# Fitting a minibinder to the MAGE domain of MAGE-B18

The binder covers a largely helical surface on the MAGE domain of human melanoma-associated antigen B18. Nonpolar side chains and histidines line this surface, bordered by glutamates and a loop rich in aromatic residues.

Target sequence: LNKKVVSLVHFLLQKYETKEPITKGDMIKFVIRKDKCHFNEILKRASEHMELALGVDLKEVDPIRHYYAFFSKLDLTYDETTSDEEKIPKTGLLMIALGVIFLNGNRAPEEAVWEIMNMMGVYADRKHFLYGDPRKVMTKDLVQLKYLEYQQVPNSDPPRYEFLWGPRAHAETSKMKVLEFVAKIHDTVPSAFPSCYEEA

Starting binder: SLRQELLDDVDELVELVDKNVGSEEKKEELRELAKETKELIRKSKTPKAIEHNFRAFYIEVVYVILSNAKQ

Predicted structure:
């Protein structure tokens, strides 16, 4: 791990949590310091870490004053009492789930989705520090929001369940955008996934 | 306590990295980060600071695990 990348993630996470403004000057002054010639690389890598875990993009919104802001990849309008911070951790989980579903041919057995989630310490039957109740999030909350479909596999006995993209996932993102997200995780390009790339 | 729970969770996340990541270099880097994170959590004076330090570590764990999975 690059220590400056990790330190910048700490800085960015604090700004995200407090909703404070983010400037290039502050990132250099407080975190990057002598390594300012590597600013773009360090920022790119830290942004990728934030994007993967939280489902957010960090964008320069004022190129003259070098202000940056976070944008959620999806507009999770769950209800009016849900804070943006609660929604955004779920965005990260949702983006990963959408990727797993796409890589599984647009239908993923529930078990395949949980296998990836379990690798991240997210378990269906255990409360999670960041995501709360993962079974409820995945099989109820995100389904109620129309981002996922959760349905019985046809003719399964005993019943087995699968996840699909819901209509809001199709409306707010795309197979190419999700494939770009997956490819970025693997430090590769979308064309490295040939059948998914052709379909996207 | 919140502090002890998250200290235990750091150890659990290290085990997940050890299980799911093949690169010995990445695993060792994460173990060192875990040690630093636990120190920060022990020194933190508020629940918010404890949670912040754990959350920052979790972000790195997710990155390491997912970027080293071939899926």
């Amino acid at each position: 791990l690059n220590k400056k990348v990790v330190s910048l993630v700490h800085f960015l996470l604090q700004k995200y949590e407090t909703k404070e403004p983010i400037t290039k000057g502050d990132m250099i002054k407080f975190v990057i310091r002598k390594d300012k010639c590597h600013f773009n690389e360090i920022l790119k890598r830290a942004s990728e870490h934030m994007e993967l875990a939280l489902g957010v993009d960090l964008k320069e919104v004022d190129p003259i004053r070098h202000y940056y802001a976070f944008f959620s990849k999806l507009d999770l309008t769950y209800d009016e009492t849900t804070s943006d911070e609660e929604k955004i951790p779920k965005t990260g989980l949702l983006m990963i789930a959408l990727g797993v579903i796409f890589l599984n041919g647009n239908r993923a057995p529930e078990e395949a989705v949980w296998e990836i989630m379990n690798m991240m310490g997210v378990y269906a039957d255990r409360k999670h520090f960041l995501y709360g109740d993962p079974r409820k999030v995945m099989t109820k909350d995100l389904v109620q929001l129309k981002y996922l479909e959760y349905q019985q596999v046809p003719n399964s006995d005993p019943p087995r369940y699968e996840f699909l993209w819901g209509p809001r996932a199709h409306a707010e993102t795309s197979k190419m955008k999700v494939l770009e997200f997956v490819a970025k995780i693997h430090d590769t390009v979308p064309s490295a996934f040939p059948s998914c790339y052709e379909e996207a | 306590s919140l502090r002890q729970e998250l200290l235990d969770d750091v150890d659990e996340l290290v085990e997940l990295v050890d299980k799911n990541v093949g690169s010995e270099e990445k695993k060792e880097e994460l173990r060192e980060l875990a040690k630093e994170t636990k120190e920060l959590i022990r020194k933190s004076k508020t629940p918010k600071a404890i949670e912040h330090n754990f959350r920052a570590f979790y972000i790195e764990v997710v990155y390491v695990i997912l970027s080293n999975a071939k899926q």

The 71-residue binder has three helices and meets the target mainly through the third. Nothing here is tested at the bench: structures and binding effects alike are computed. Every replacement is in the binder, and each variant is compared with the parent, the best design so far.

## 1. E51R + Y63F

What follows from reversing a charge and removing a hydroxyl on helix 3?

E51R + Y63F ranks better and becomes the parent. Binder position 51 leaves target F129 for E85, an acidic neighbor that may suit arginine. Binder F63 keeps tyrosine's contacts with target H49 and L52, so the hydroxyl looks dispensable.

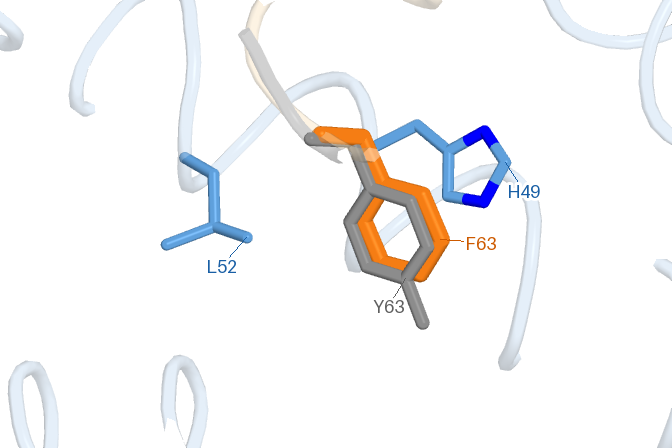
Y63F beside target H49 and L52, with the old side chain gray, the new one orange and target residues blue. Here and below, any dashes link polar atoms that lie close in one sampled model; some don't hold up in repeat predictions, and the text doesn't count them.

## 2. L16I + L40T + I59L + V62M

How do mostly conservative replacements across the three helices fare?

L16I + L40T + I59L + V62M ranks far worse, with no reliable placement on the target. The parent's I59 sits among target V9, L13, H49 and A53, and its V62 also meets A53. Reshaping these side chains may spoil a close fit, though no replacement is isolated.

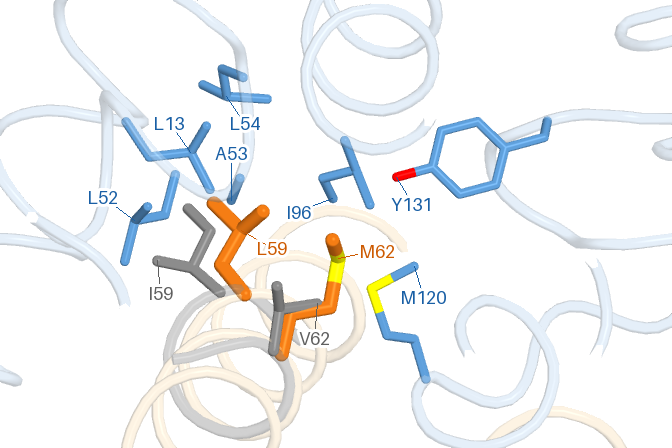
I59L + V62M near target L13, L52, A53 and M120.

## 3. L16M + N20W + V62W + F63S

What happens when two tryptophans arrive and a phenylalanine leaves?

L16M + N20W + V62W + F63S is predicted to be very harmful. Binder W62 reaches target I96 and M120, and both it and S63 hydrogen-bond to the target backbone. However, position 63 loses its packing against target L52, and binder I65 leaves target M119. The new bonds may not repay the disturbed packing.

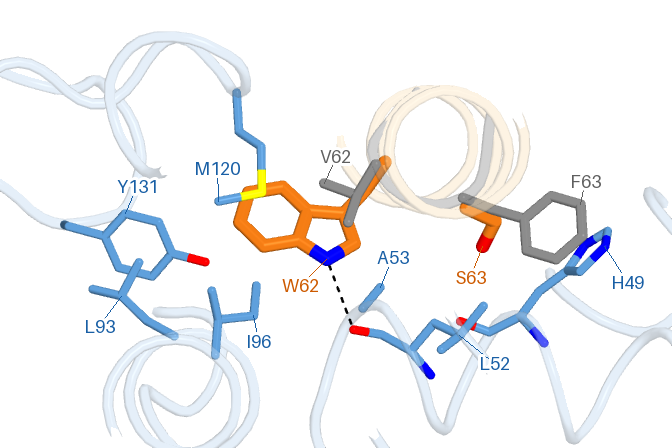
V62W + F63S near target H49, L52, I96 and M120.

## 4. E60L + F63H

How does leucine compare with glutamate beside a target histidine?

E60L + F63H is predicted to be helpful and is carried forward. Binder position 60 gives up a hydrogen bond to target H49 but still lies against it, adding target V6 and V9. These valines plausibly prefer a nonpolar partner. Binder H63 keeps phenylalanine's contacts.

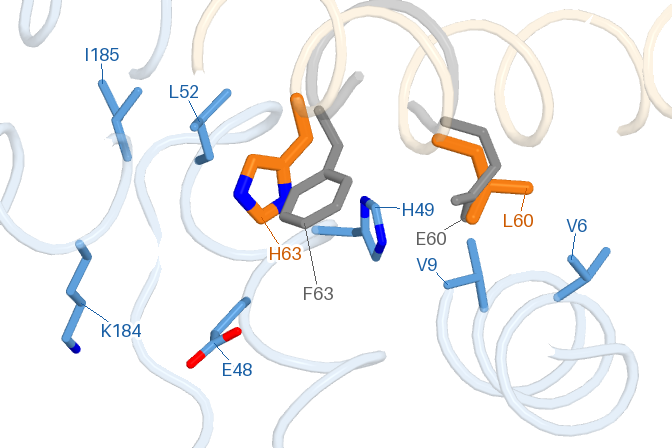
E60L + F63H near target V6, V9, H49 and L52.

## 5. K48R + R51I + Y58I + I59Q

What comes of redistributing polar and nonpolar groups along helix 3?

K48R + R51I + Y58I + I59Q ranks far worse and yields no trustworthy complex. The parent's Y58 rests on target L130, and its I59 occupies a mostly nonpolar hollow. Burying glutamine's amide there could be costly, although the other replacements may contribute.

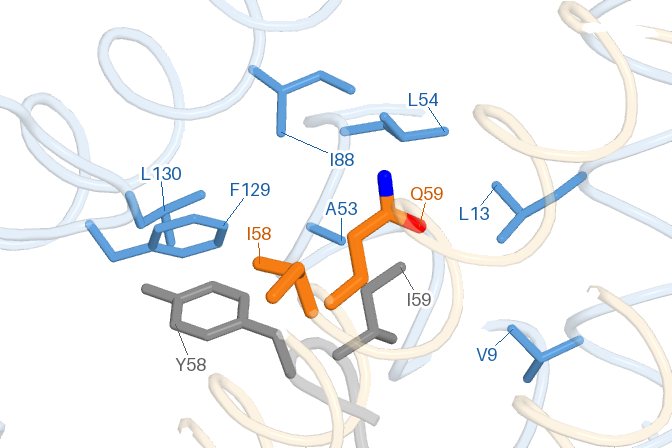
Y58I + I59Q near target V9, L13, A53 and L130.

## 6. E12D + R55W + I59L + Q71N

How does the interface respond to a shorter acid and a ring in place of arginine?

E12D + R55W + I59L + Q71N ranks worse. Binder W55 spreads over target L13, Y16, F129 and L130 but forfeits the salt bridge to E17. Binder D12 loses the bridge to target R126, while L59 loses target V9 and H49. Broader packing at position 55 apparently fails to compensate.

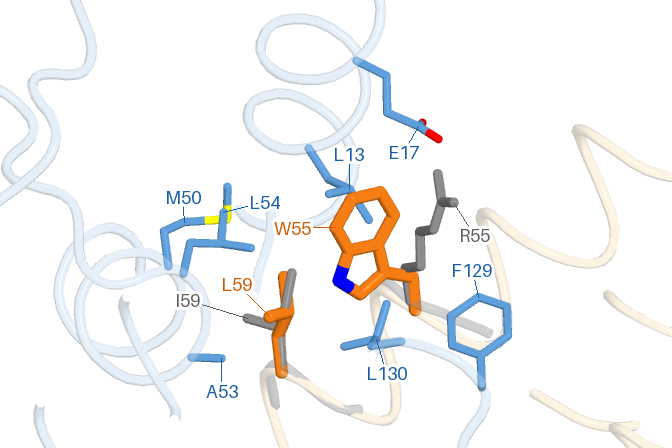
R55W + I59L near target L13, E17, A53 and F129.

## 7. R51K + Y58F + L60E + L66F

What if glutamate returns to position 60 alongside two new phenylalanines?

R51K + Y58F + L60E + L66F is predicted to be very harmful. Both rings find additional partners, and binder E60 regains its hydrogen bond to target H49. Yet position 60 loses target V9, and position 51 loses a salt bridge to target E86. Restoring a charge beside the valines is one plausible cost.

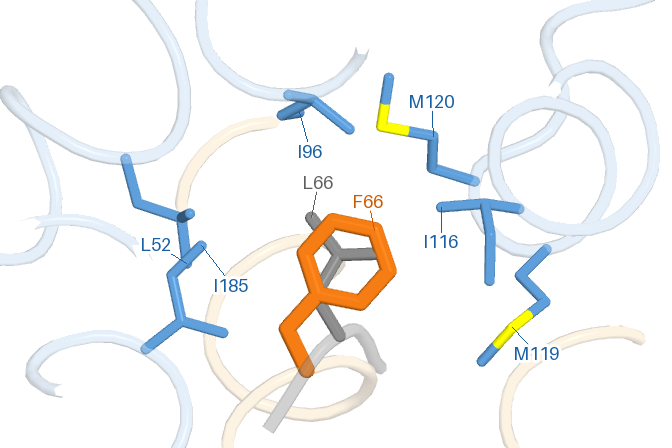
L66F among target L52, I96, I116, M119, M120 and I185.

## 8. L6F + D9N

What do an added ring and a neutralized acid do on helix 1?

L6F + D9N is predicted to be harmless but no improvement, so the parent stays. Binder F6 leans on target F129 as leucine does, and position 9 only grazes that ring either way.

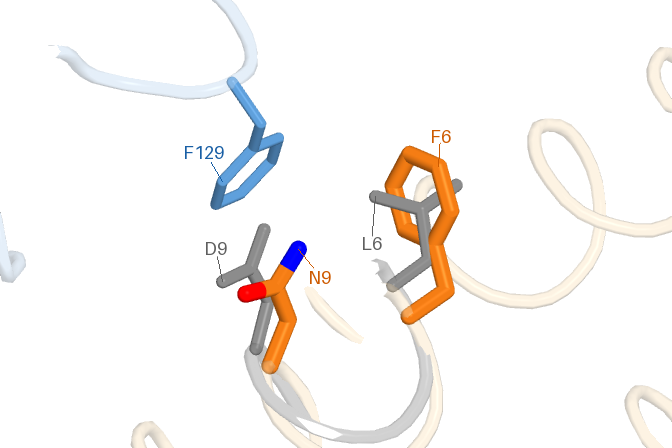
L6F + D9N beside target F129.

## 9. L6F + R55K + H63E + L66F

How does L6F fare together with changes along helix 3?

L6F + R55K + H63E + L66F ranks about level and is not kept. Binder K55 preserves the salt bridge to target E17, and E63 still meets target H49 and L52. Binder F66 again adds target I116 and I185, which suggests that this ring alone does not explain variant 7.

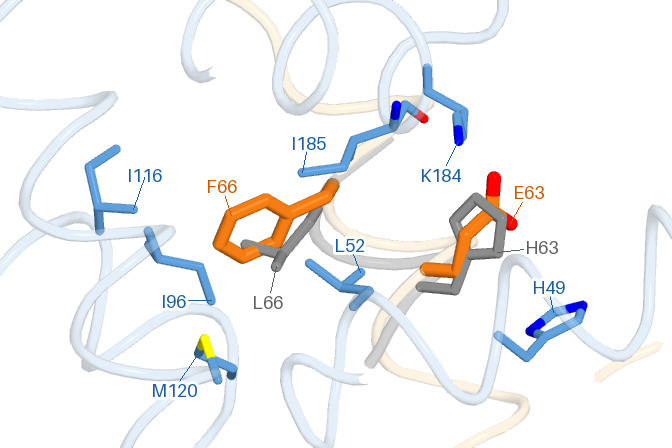
H63E + L66F near target H49, L52, I96, I116 and I185.

## 10. E29F + I59F

What is the effect of phenylalanine at positions 29 and 59?

E29F + I59F ranks far worse, and its bound arrangement is uncertain. The parent's E29 hydrogen-bonds to the backbone of target L1, which a phenylalanine side chain cannot do. A ring may also be too bulky for the hollow around binder I59.

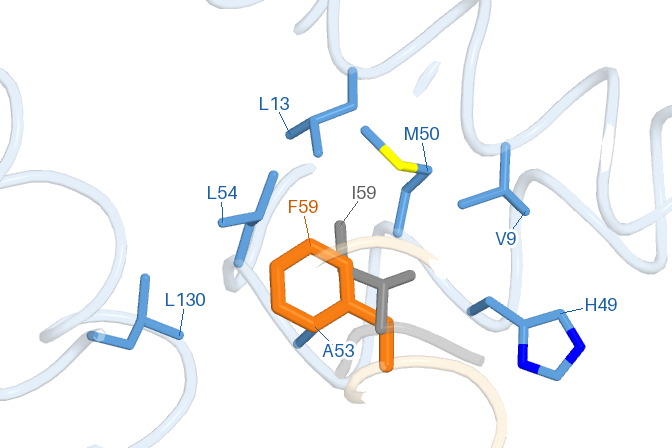
I59F among target V9, L13, H49, M50 and A53.

## 11. L13A + H63K

How do a trimmed leucine and a new positive charge affect the ranking?

L13A + H63K leaves it essentially unchanged, and the parent stays. The binder's L13 has little target contact to lose. Binder K63 retains target H49 and L52 and forms a salt bridge with D187, perhaps offset by repulsion from target R45.

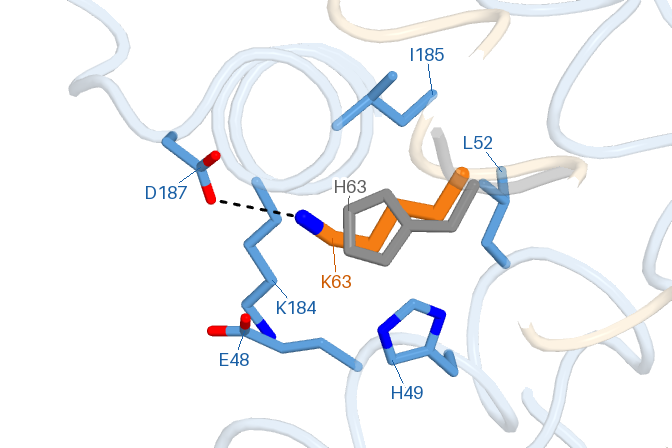
H63K near target E48, H49, L52 and D187.

## 12. L6F + R55K + V61F + S67T

What happens when L6F + R55K is joined by replacements at two scarcely engaged positions?

L6F + R55K + V61F + S67T ranks better, making it the new parent. Binder F61 gains target M120, T67 settles against target I185, and K55 holds the bridge to target E17. Since L6F and R55K also occur in level variant 9, the new packing at 61 and 67 may be what matters, though neither is tested alone.

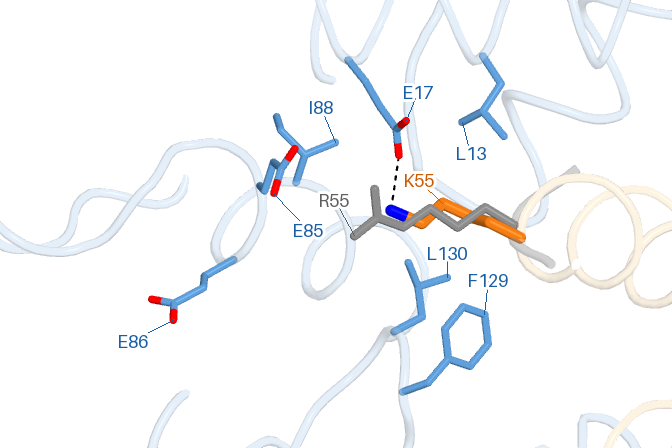
R55K near target L13, E17, F129 and L130.

## 13. D9N + R31K + A49K + A69P

What do replacements lying mostly outside the interface do?

D9N + R31K + A49K + A69P is predicted to be slightly helpful and is kept. Binder N9 now touches target F129, P69 lets go of target M119, and neither lysine makes lasting contact. Elsewhere, binder I59 gains target L54 while V62 loses some packing. These mixed shifts do not clearly explain the small gain.

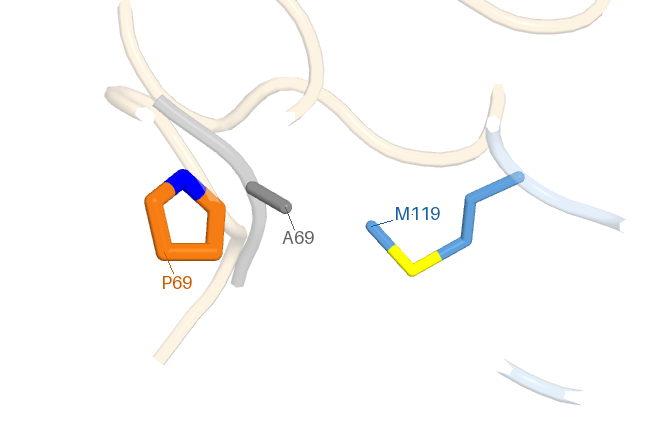
A69P near target M119.

## 14. E29W + L30I + Y58W + L60S

How does the design respond to two tryptophans and a serine at position 60?

E29W + L30I + Y58W + L60S ranks worse. Binder W58 keeps tyrosine's hydrogen bond to the backbone of target M120, but W29 loses the bond to target L1. Binder S60 trades packing against target V6, V9 and H49 for a hydrogen bond to H49, again suggesting that this spot prefers nonpolar bulk.

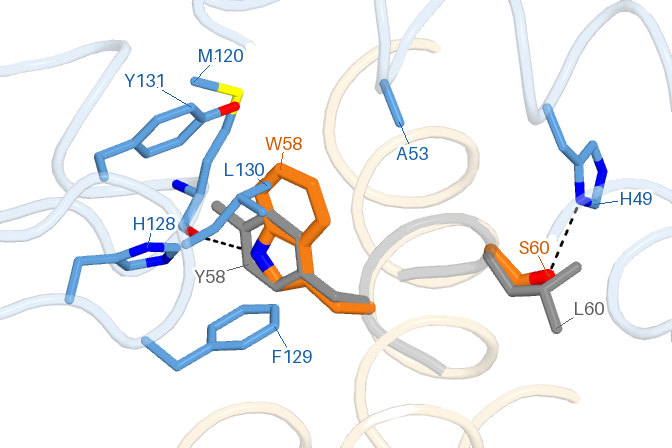
Y58W + L60S near target H49, M120, H128 and L130.

## What this target wants

Variant 13 is the best design overall, ranking far better than the start, with a confidently predicted interface.

Final binder: SLRQEFLDNVDELVELVDKNVGSEEKKEELKELAKETKELIRKSKTPKKIRHNFKAFYILFVHVILTNPKQ

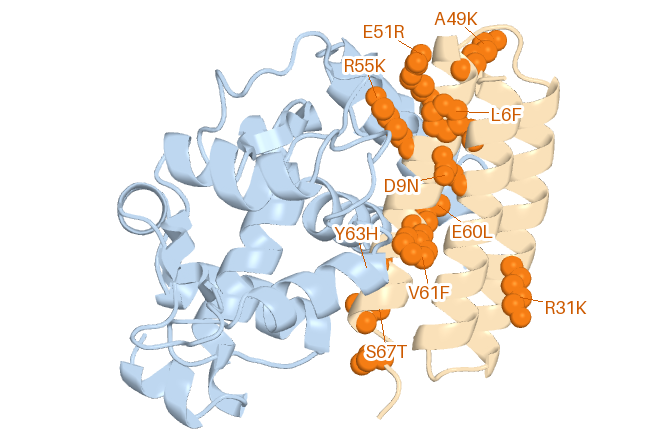
The final complex, with the target pale blue, the binder pale orange and side chains that differ from the start as orange spheres.

Because replacements always come in groups, preferences at single positions are inferences. The predictions favor a nonpolar center on binder helix 3: isoleucine at 59 between target V9, L13 and A53, leucine at 60 against target V6 and V9, and a compact valine at 62. Around it, they favor tyrosine at 58 against the target's aromatic loop and a positive residue at 55 facing target E17.

Binder H52 covers target H10, while binder F61, I65, L66 and T67 cover the target's nonpolar I96, M119, M120 and I185. Position 63 accepts rings or charged side chains long enough to reach target L52.

The changes to avoid are those recurring in poorly ranked variants: replacing binder I59 or Y58, enlarging V62, and making position 60 polar. Giving up the salt bridges to target E17 and R126 may also weaken predicted binding.